# Mutations at the interface of a nanobody and a helix-turn-helix regulator

The target was a helix-turn-helix transcriptional regulator from Macrococcus.

Target sequence, possibly a single domain of the protein: MIKTNGSELKILLLKKGMNYTNLSKNVNVGSSYLSLIANNRRSPSKKLALRIAEFLEVPVEKIFEIE

Starting nanobody (VHH), numbered sequentially and not by an antibody scheme: EVQLQASGGGLVQAGGSLRLSCAASGRGFDTYGMAWFRQAPGKEREFVTAITAILRKTSYTDSVKGRFTISRDNAKNTVYLEMNSLKPEDTAVYYCATVKYAVLSRLRRPSSLSYWGQGTQVTVSS

Backbone model:
């Protein structure tokens, strides 16, 4: 189960001038699903977590806890 | 654990081409980015190029842009470095290296990388 630091994700998106719709288009997932991930109502796959981190250019552990 | 095997080096004349391979063993190759570094005699190891695991973002040091191309084949657990228009200044031992979940900024720093292959020698004669 992968946990998401939703506060950190929101701050990072704000700094980059982005919202969940922009992120969803760039990482090819639904914006509703990203919101659920950010609130820990869904656990992202390992590959999705890495895809988000690669796109945002931050270490995975800044946003996600991978067991 | 991942183990890396770099190969494909050799002696080539200036202007020639070589293809290096970095084969990975172990699980989870599809979550590893890969970086190539090189070290000439008496010099520090320097970044050459890298490719990320998922988005396949690439970065190249300026001196190789337009001449070198990195690619990856996840089916073969292998990263390739195509080197064209080789110059004597490209002579070095080439190393591939990685760490789990790496973005480009981490791949550019040798201190951030956990797994290193043994090097393969590239020698470019004039």
């Amino acid at each position: 189960m992968i946990k998401t630091n939703g506060s950190e994700l929101k701050i990072l998106l704000l700094k980059k001038g982005m919202n969940y719709t922009n992120l969803s288009k760039n990482v090819n997932v639904g914006s509703s699903y990203l919101s659920l991930i950010a609130n820990n109502r869904r656990s992202p796959s390992k590959k999705l977590a890495l895809r988000i981190a690669e796109f945002l250019e931050v270490p995975v552990e800044k946003i996600f806890e991978i067991e | 654990e991942v183990q890396l095997q770099a190969s494909g080096g050799g002696l080539v004349q200036a202007g020639g081409s070589l293809r290096l391979s970095c084969a990975a063993s172990g699980r989870g190759f599809d979550t590893y980015g890969m970086a190539w570094f090189r070290q000439a005699p008496g010099k520090e190891r320097e970044f050459v190029t890298a490719i990320t695991a998922i988005l396949r973002k690439t970065s190249y040091t300026d001196s190789v842009k337009g001449r070198f191309t990195i690619s990856r084949d996840n089916a073969k657990n292998t990263v390739y470095l195509e080197m064209n228009s080789l110059k004597p200044e490209d002579t070095a031992v080439y190393y591939c290296a990685t760490v789990k979940y790496a973005v480009l900024s981490r791949l550019r720093r040798p201190s951030s990388l956990s797994y290193w292959g043994q090097g393969t020698q590239v020698t470019v004669s004039s």

All structures and binding effects described here were computed, and none was measured.

## Positions in CDR3, CDR2 and CDR1

In the first step, K100E was predicted to leave the binder about as sticky toward the target as the starting design. Lys100, in the binder's CDR3, had no persistent contact with the target, and neither did the glutamate that replaced it. With no partner for either side chain, the charge reversal apparently mattered little. The starting design remained the parent sequence, the best design so far and the basis for the next step.

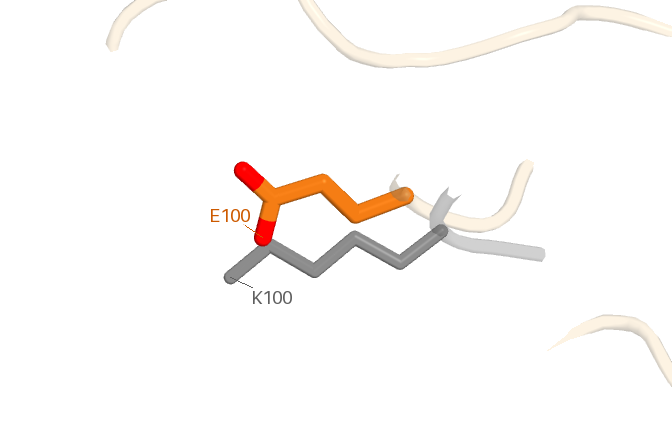
Close-up of K100E, with the old side chain gray and the new one orange; target residues, blue in these close-ups, are here too distant to be drawn. Dashes in these pictures mark polar contacts in a single prediction; the text follows the consensus of the predictions, so the two can differ.

The modelled interface after L55E was far less stable. Leu55 of the binder's CDR2 had rested against the helical target residues Arg51, Glu54 and Phe55, with a backbone hydrogen bond to Glu54. The variant could not be placed on the target with confidence. A likely explanation is that glutamate removed a nonpolar packing surface while bringing a negative charge close to target Glu54.

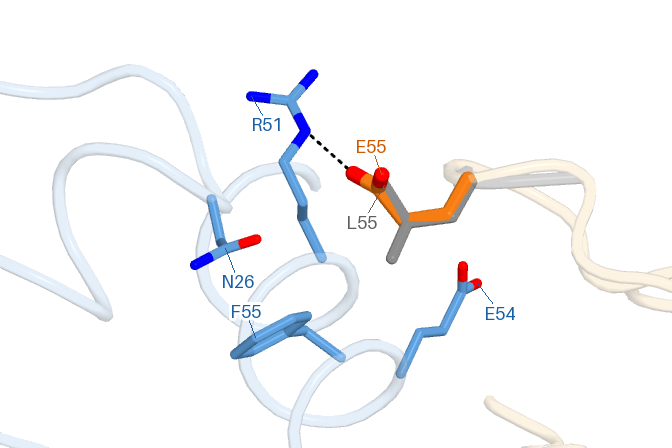
L55E with target residues Asn26, Arg51, Glu54 and Phe55.

Set against the parent sequence, L104Y+S105A showed inferior predicted binding. Leu104 and Ser105 of CDR3 had only grazed target Glu57, and their replacements made no lasting contact. Elsewhere, binder Lys57 lost its hydrogen bond to the backbone of target Glu54, and binder Val103 exchanged its contact with Glu54 for one with target Pro59. The pair may therefore have altered how the loops sat on the target, although neither mutation was examined alone.

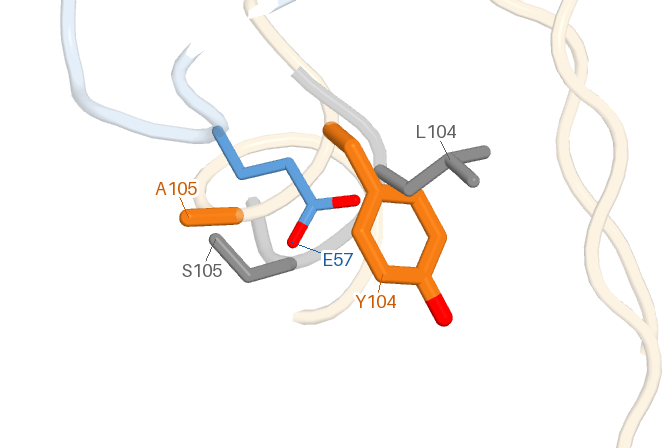
L104Y+S105A with target residue Glu57.

D30I gave a binder expected to be looser than the parent sequence. Asp30 of CDR1 had lain against target Lys47 and formed a salt bridge with it. Isoleucine, which has no charge to pair with a lysine, kept no regular contact, and binder Ile54 also lost its packing against Lys47. The salt bridge may thus have helped to position the lysine for a second interaction.

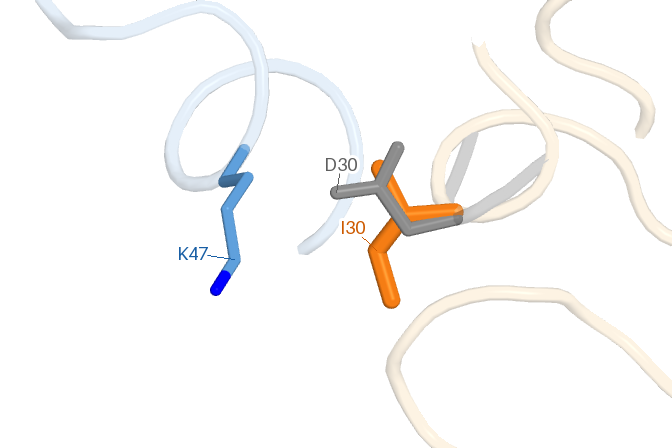
D30I with target residue Lys47.

## The target helix from Lys47 to Phe55 and the adjoining loop

The computed effect of A53L+K57R on binding was strongly unfavorable. Binder Ala53 had made a backbone hydrogen bond to target Glu54, while binder Lys57 had bonded to the backbone of that residue and paired with target Glu57. No reliable complex emerged for the variant. Because arginine preserves the positive charge, crowding by the larger leucine is a reasonable suspicion, but the two mutations were not separated.

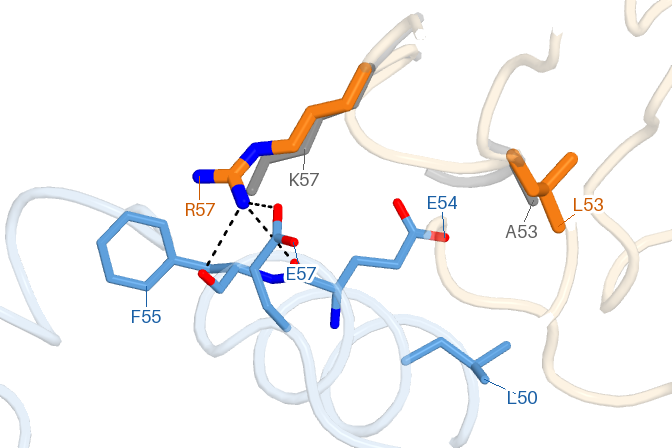
A53L+K57R with target residues Leu50, Glu54, Phe55 and Glu57.

D30L rendered the binder far less sticky toward the target in the prediction. Like isoleucine, leucine could not reproduce the salt bridge from binder Asp30 to target Lys47, and this time the binding geometry itself became uncertain. Both results suggested that the charge at position 30 mattered. The contacts did not explain why leucine fared so much worse than its isomer.

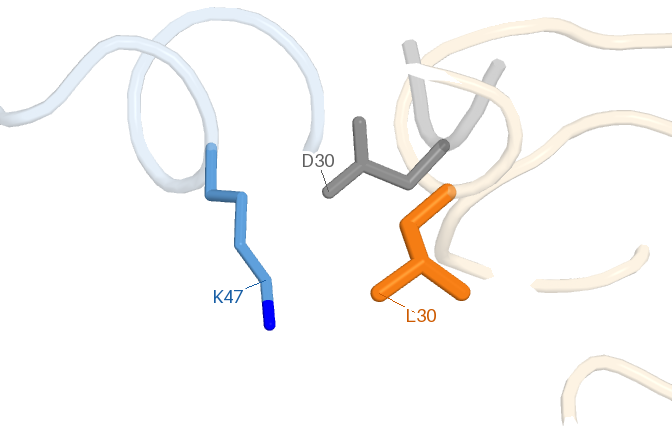
D30L with target residue Lys47.

After L55D+K57D, the interface was predicted to be much less stable, and no dependable arrangement of the two proteins was found. The mutations removed the binder leucine that had covered target Arg51, Glu54 and Phe55, together with the binder lysine that had paired with target Glu57. In the parent orientation, the two aspartates would face a surface already carrying Glu54 and Glu57, so repulsion probably compounded the loss of packing.

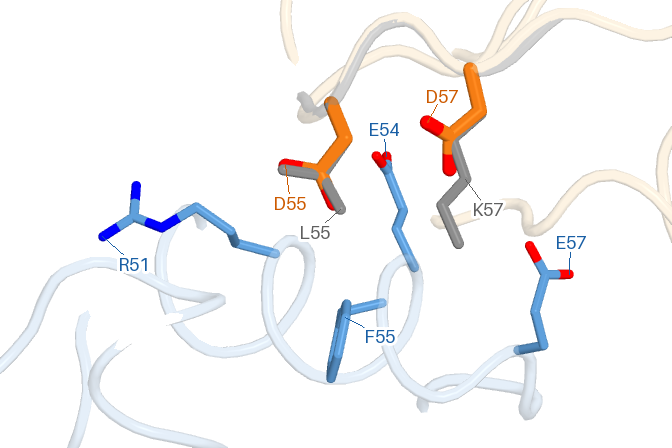
L55D+K57D laid onto the earlier design's pose, with target residues Arg51, Glu54, Phe55 and Glu57.

When I54V+L55I was compared with the parent sequence, its computed binding was inferior. Binder Val54 retained the contacts with target Leu50, Arg51 and Glu54 but no longer reached Lys47. Binder Ile55 touched the same residues as the leucine had, and both backbone hydrogen bonds to target Glu54 survived. The shorter reach of valine may have been responsible, or the different branching of isoleucine. In either case, preserving hydrophobic character did not appear sufficient.

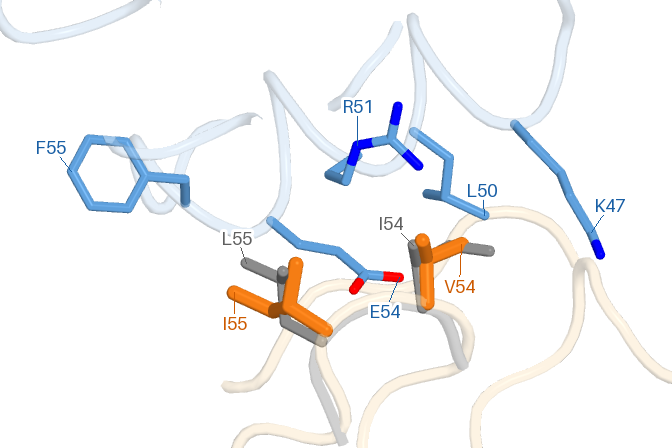
I54V+L55I with target residues Lys47, Leu50, Arg51, Glu54 and Phe55.

L104H yielded a binder that was likely looser than the parent sequence, according to the prediction. Histidine brushed target Glu57 just as leucine had, so its own contacts did not account for the result. However, binder Ile54 lost its contact with target Lys47, and binder Lys57 lost its hydrogen bond to the backbone of target Glu54. That bond had also disappeared with L104Y+S105A, suggesting that Leu104 supported the CDR2 contacts indirectly.

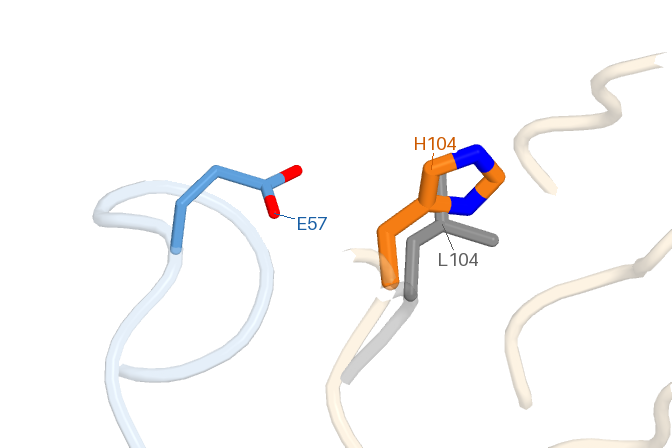
L104H with target residue Glu57.

## Target Glu54 and the patch around Leu50

The predicted effect of T52V+Y101K was highly unfavorable, and the variant had no well-defined position on the target. Binder Thr52 had touched target Glu54 and hydrogen-bonded to it, while binder Tyr101 had spread across target Lys46, Leu50, Val60 and Ile66. Valine resembles threonine in shape but lacks its hydroxyl, and lysine would bring a positive charge to a largely nonpolar patch beside Lys46. Either change could have been costly.

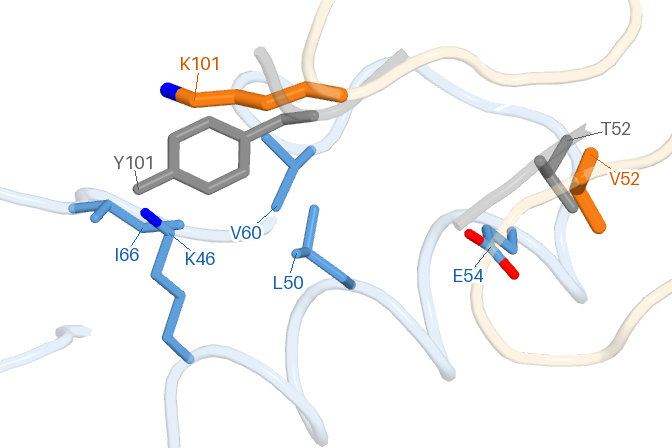
T52V+Y101K with target residues Lys46, Leu50, Glu54, Val60 and Ile66.

As modelled, T52P+I54F made the binder much less sticky toward the target. Both original binder residues had hydrogen-bonded to target Glu54, and Ile54 had also fitted against target Lys47, Leo50 and Arg51. Without a trustworthy structure for the variant, the cause could only be inferred. Proline removes the hydroxyl and constrains the backbone, whereas phenylalanine may have been too bulky for the space against the helix.

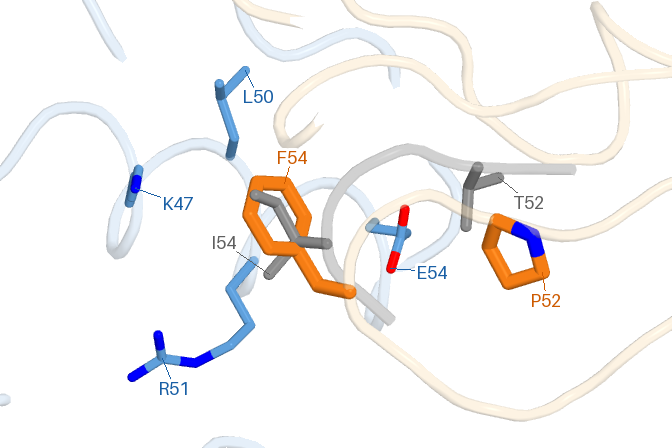
T52P+I54F with target residues Lys47, Leu50, Arg51 and Glu54.

The computed interface after D30S+Y101F was less stable than that of the parent sequence. Binder Ser30 made only glancing contact with target Lys47, and the salt bridge was gone. Binder Phe101 kept all of the tyrosine's partners, namely target Lys46, Leu50, Val60 and Ile66. This pointed toward position 30, in keeping with the earlier single mutations there, although a cost from losing the tyrosine hydroxyl could not be excluded.

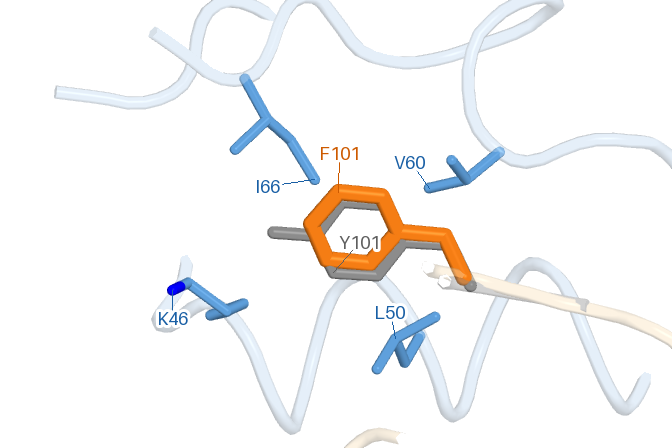
Y101F with target residues Lys46, Leu50, Val60 and Ile66.

Set beside the parent sequence, K57Y was nearly indistinguishable in predicted binding. The binder gave up both the salt bridge to target Glu57 and the hydrogen bond to the backbone of target Glu54, and the tyrosine leaned against Glu54 instead. The new packing may have offset the lost polar interactions, which often contribute little when exposed to water. The mutation was not carried forward.

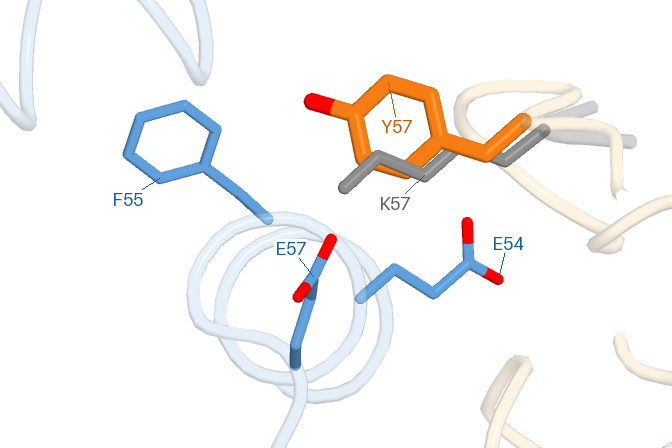
K57Y with target residues Glu54, Phe55 and Glu57.

L55Y+S105T produced a binder expected to be far looser than the parent sequence, with no convincing bound orientation. Binder Ser105 had scarcely reached target Glu57, whereas binder Leu55 had been seated on target Arg51, Glu54 and Phe55. A poor fit of the larger aromatic ring at position 55 seemed the more probable cause, but the threonine was not tested separately.

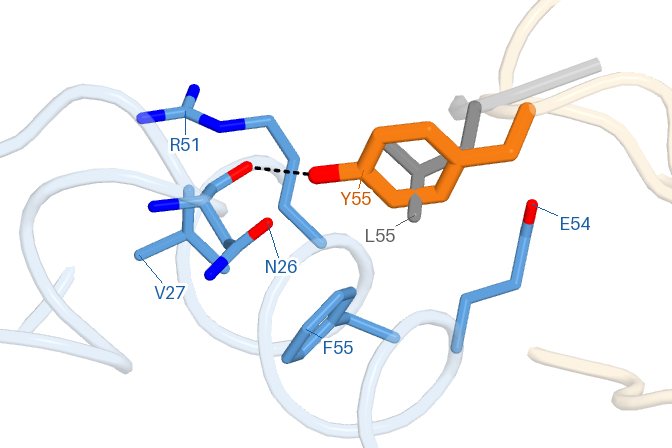
L55Y with target residues Asn26, Val27, Arg51, Glu54 and Phe55.

## Around target Lys46 and Lys47

The computed effect of T31E+Y101L on binding was favorable, and this variant became the parent sequence. Thr31 of CDR1 had only skimmed target Lys46 and Leu50, but Glu31 lay against Lys46 and formed a salt bridge with it. Binder Leu101 kept the contacts with Lys46 and Leu50 while losing those with target Val60 and Ile66. The new charge pair offered one plausible reason for the gain, though this step could not distinguish it from the effect of the leucine.

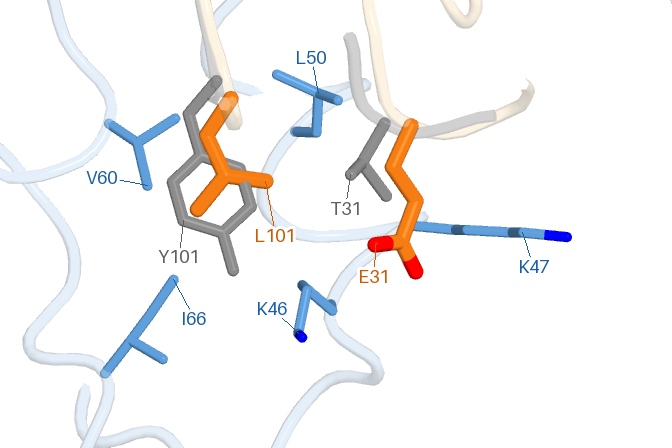
T31E+Y101L with target residues Lys46, Lys47, Leu50, Val60 and Ile66.

E31T+R106K was predicted to make the binder stickier still, and the variant was adopted as the parent sequence. Restoring binder Thr31 removed the salt bridge to target Lys46, and the threonine now rested on target Lys47. Binder Lys106 paired with target Glu61, as the arginine had. In addition, binder Lys57 gained a hydrogen bond to the backbone of target Phe55, and binder Leu101 reached target Ile66. A small resettling of the interface may explain the result, which could not be assigned to either mutation alone. Glu31 was evidently dispensable in this combination.

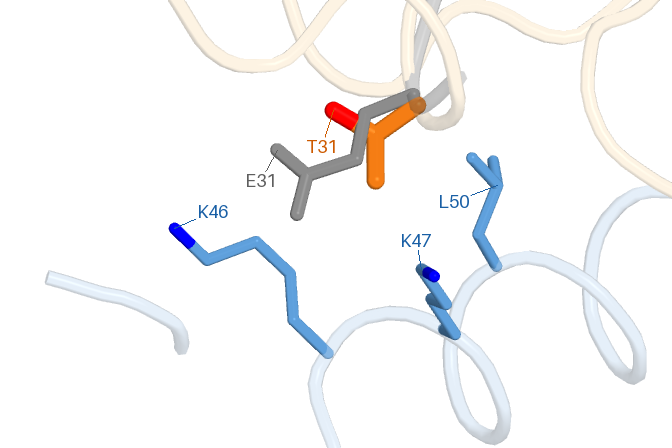
E31T with target residues Lys46, Lys47 and Leu50.

With K100E introduced into this parent sequence, the modelled interface was more stable, and the mutation was retained. Binder Lys100 had still lacked a regular partner, but Glu100 now formed a salt bridge with target Lys46, while binder Thr31 lost its packing against target Lys47. The same mutation had made no appreciable difference in the first step, and the two backgrounds differed only by Y101L and R106K. One possibility is that the smaller neighbor at position 101 gave the glutamate access to Lys46.

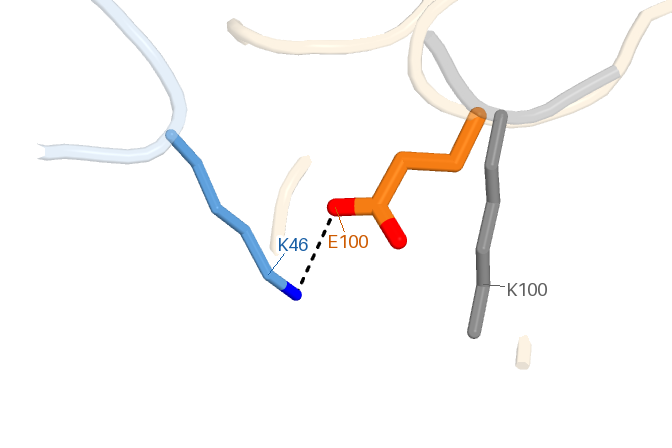
K100E with target residue Lys46.

Against the updated parent sequence, the predicted binding of D30Y was inferior. Binder Tyr30 preserved the packing against target Lys47 but could not form the aspartate's salt bridge. Contact with the lysine therefore seemed insufficient without the complementary charge, an interpretation that also fitted the isoleucine, leucine and serine variants.

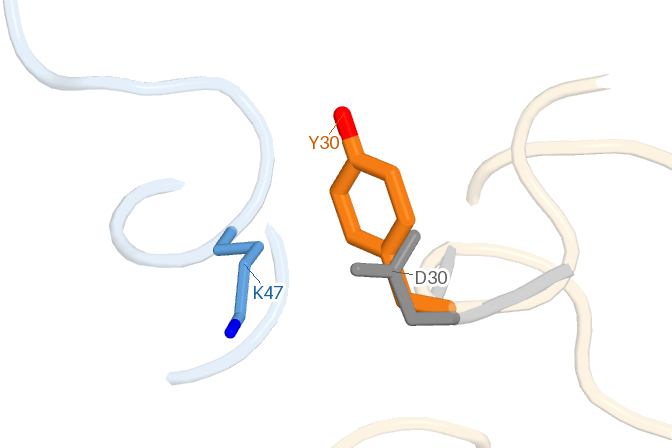
D30Y with target residue Lys47.

T31F+L55K gave a binder computed to be far looser than the parent sequence, and its placement on the target was unresolved. Binder Thr31 had made only faint contact with target Lys46, Lys47 and Leu50, where a phenylalanine might have been crowded. Lysine at binder position 55 replaced a nonpolar side chain with a positive charge near target Arg51. The result agreed with the earlier sensitivity of position 55, although the two mutations could not be disentangled.

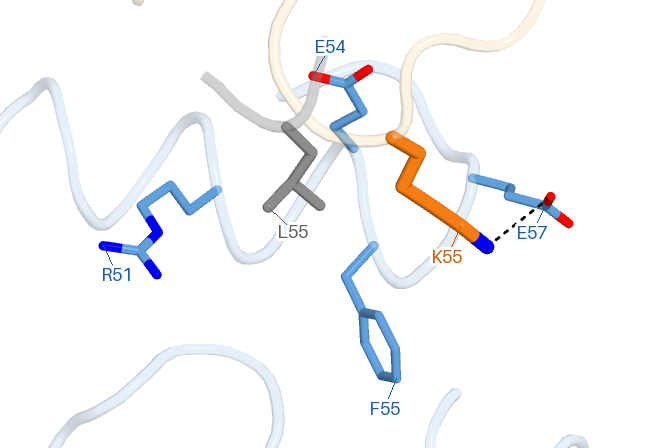
L55K with target residues Arg51, Glu54, Phe55 and Glu57.

## The interface as a whole

The best design carried K100E+Y101L+R106K, all in CDR3, and was predicted to bind far better than the starting nanobody, with a confidently modelled interface.

Final sequence: EVQLQASGGGLVQAGGSLRLSCAASGRGFDTYGMAWFRQAPGKEREFVTAITAILRKTSYTDSVKGRFTISRDNAKNTVYLEMNSLKPEDTAVYYCATVELAVLSKLRRPSSLSYWGQGTQVTVSS

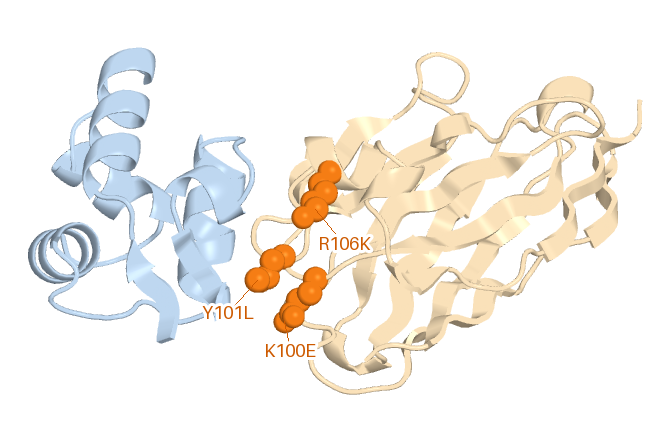
The whole final complex, with the target pale blue, the binder pale orange and the side chains that differ from the start shown as orange spheres.

The predictions favored a binder whose CDR2 fitted closely against the target helix around Glu54. Binder Thr52 hydrogen-bonded to that glutamate, and binder Ala53, Ile54 and Leu55 added backbone hydrogen bonds to it. The aliphatic side chains of Ile54 and Leu55 together covered target Lys47, Leu50, Arg51 and Phe55. CDR3 supplied further nonpolar contact, with Leu101 on target Leu50 and Ile66, and Val103, which was never varied, on target Ala53, Glu54 and Val58.

Around this core, the predictions favored complementary charges: binder Asp30 opposite target Lys47, binder Lys106 opposite target Glu61, and binder Glu100 opposite target Lys46, the last helping only in the background containing Leu101 and Lys106. Binder Lys57 paired with target Glu57, although tyrosine served about equally well there.

The predictions argued against uncharged residues at binder position 30, against an acidic residue at position 55, and against replacing Leu104 despite its slight direct contact. Every variant that altered binder positions 52 to 55 was also predicted to bind less well, though most carried two mutations. The computed preference was thus for keeping that segment intact, free of added charge or bulk, while matching the target's surrounding charges from CDR1 and CDR3.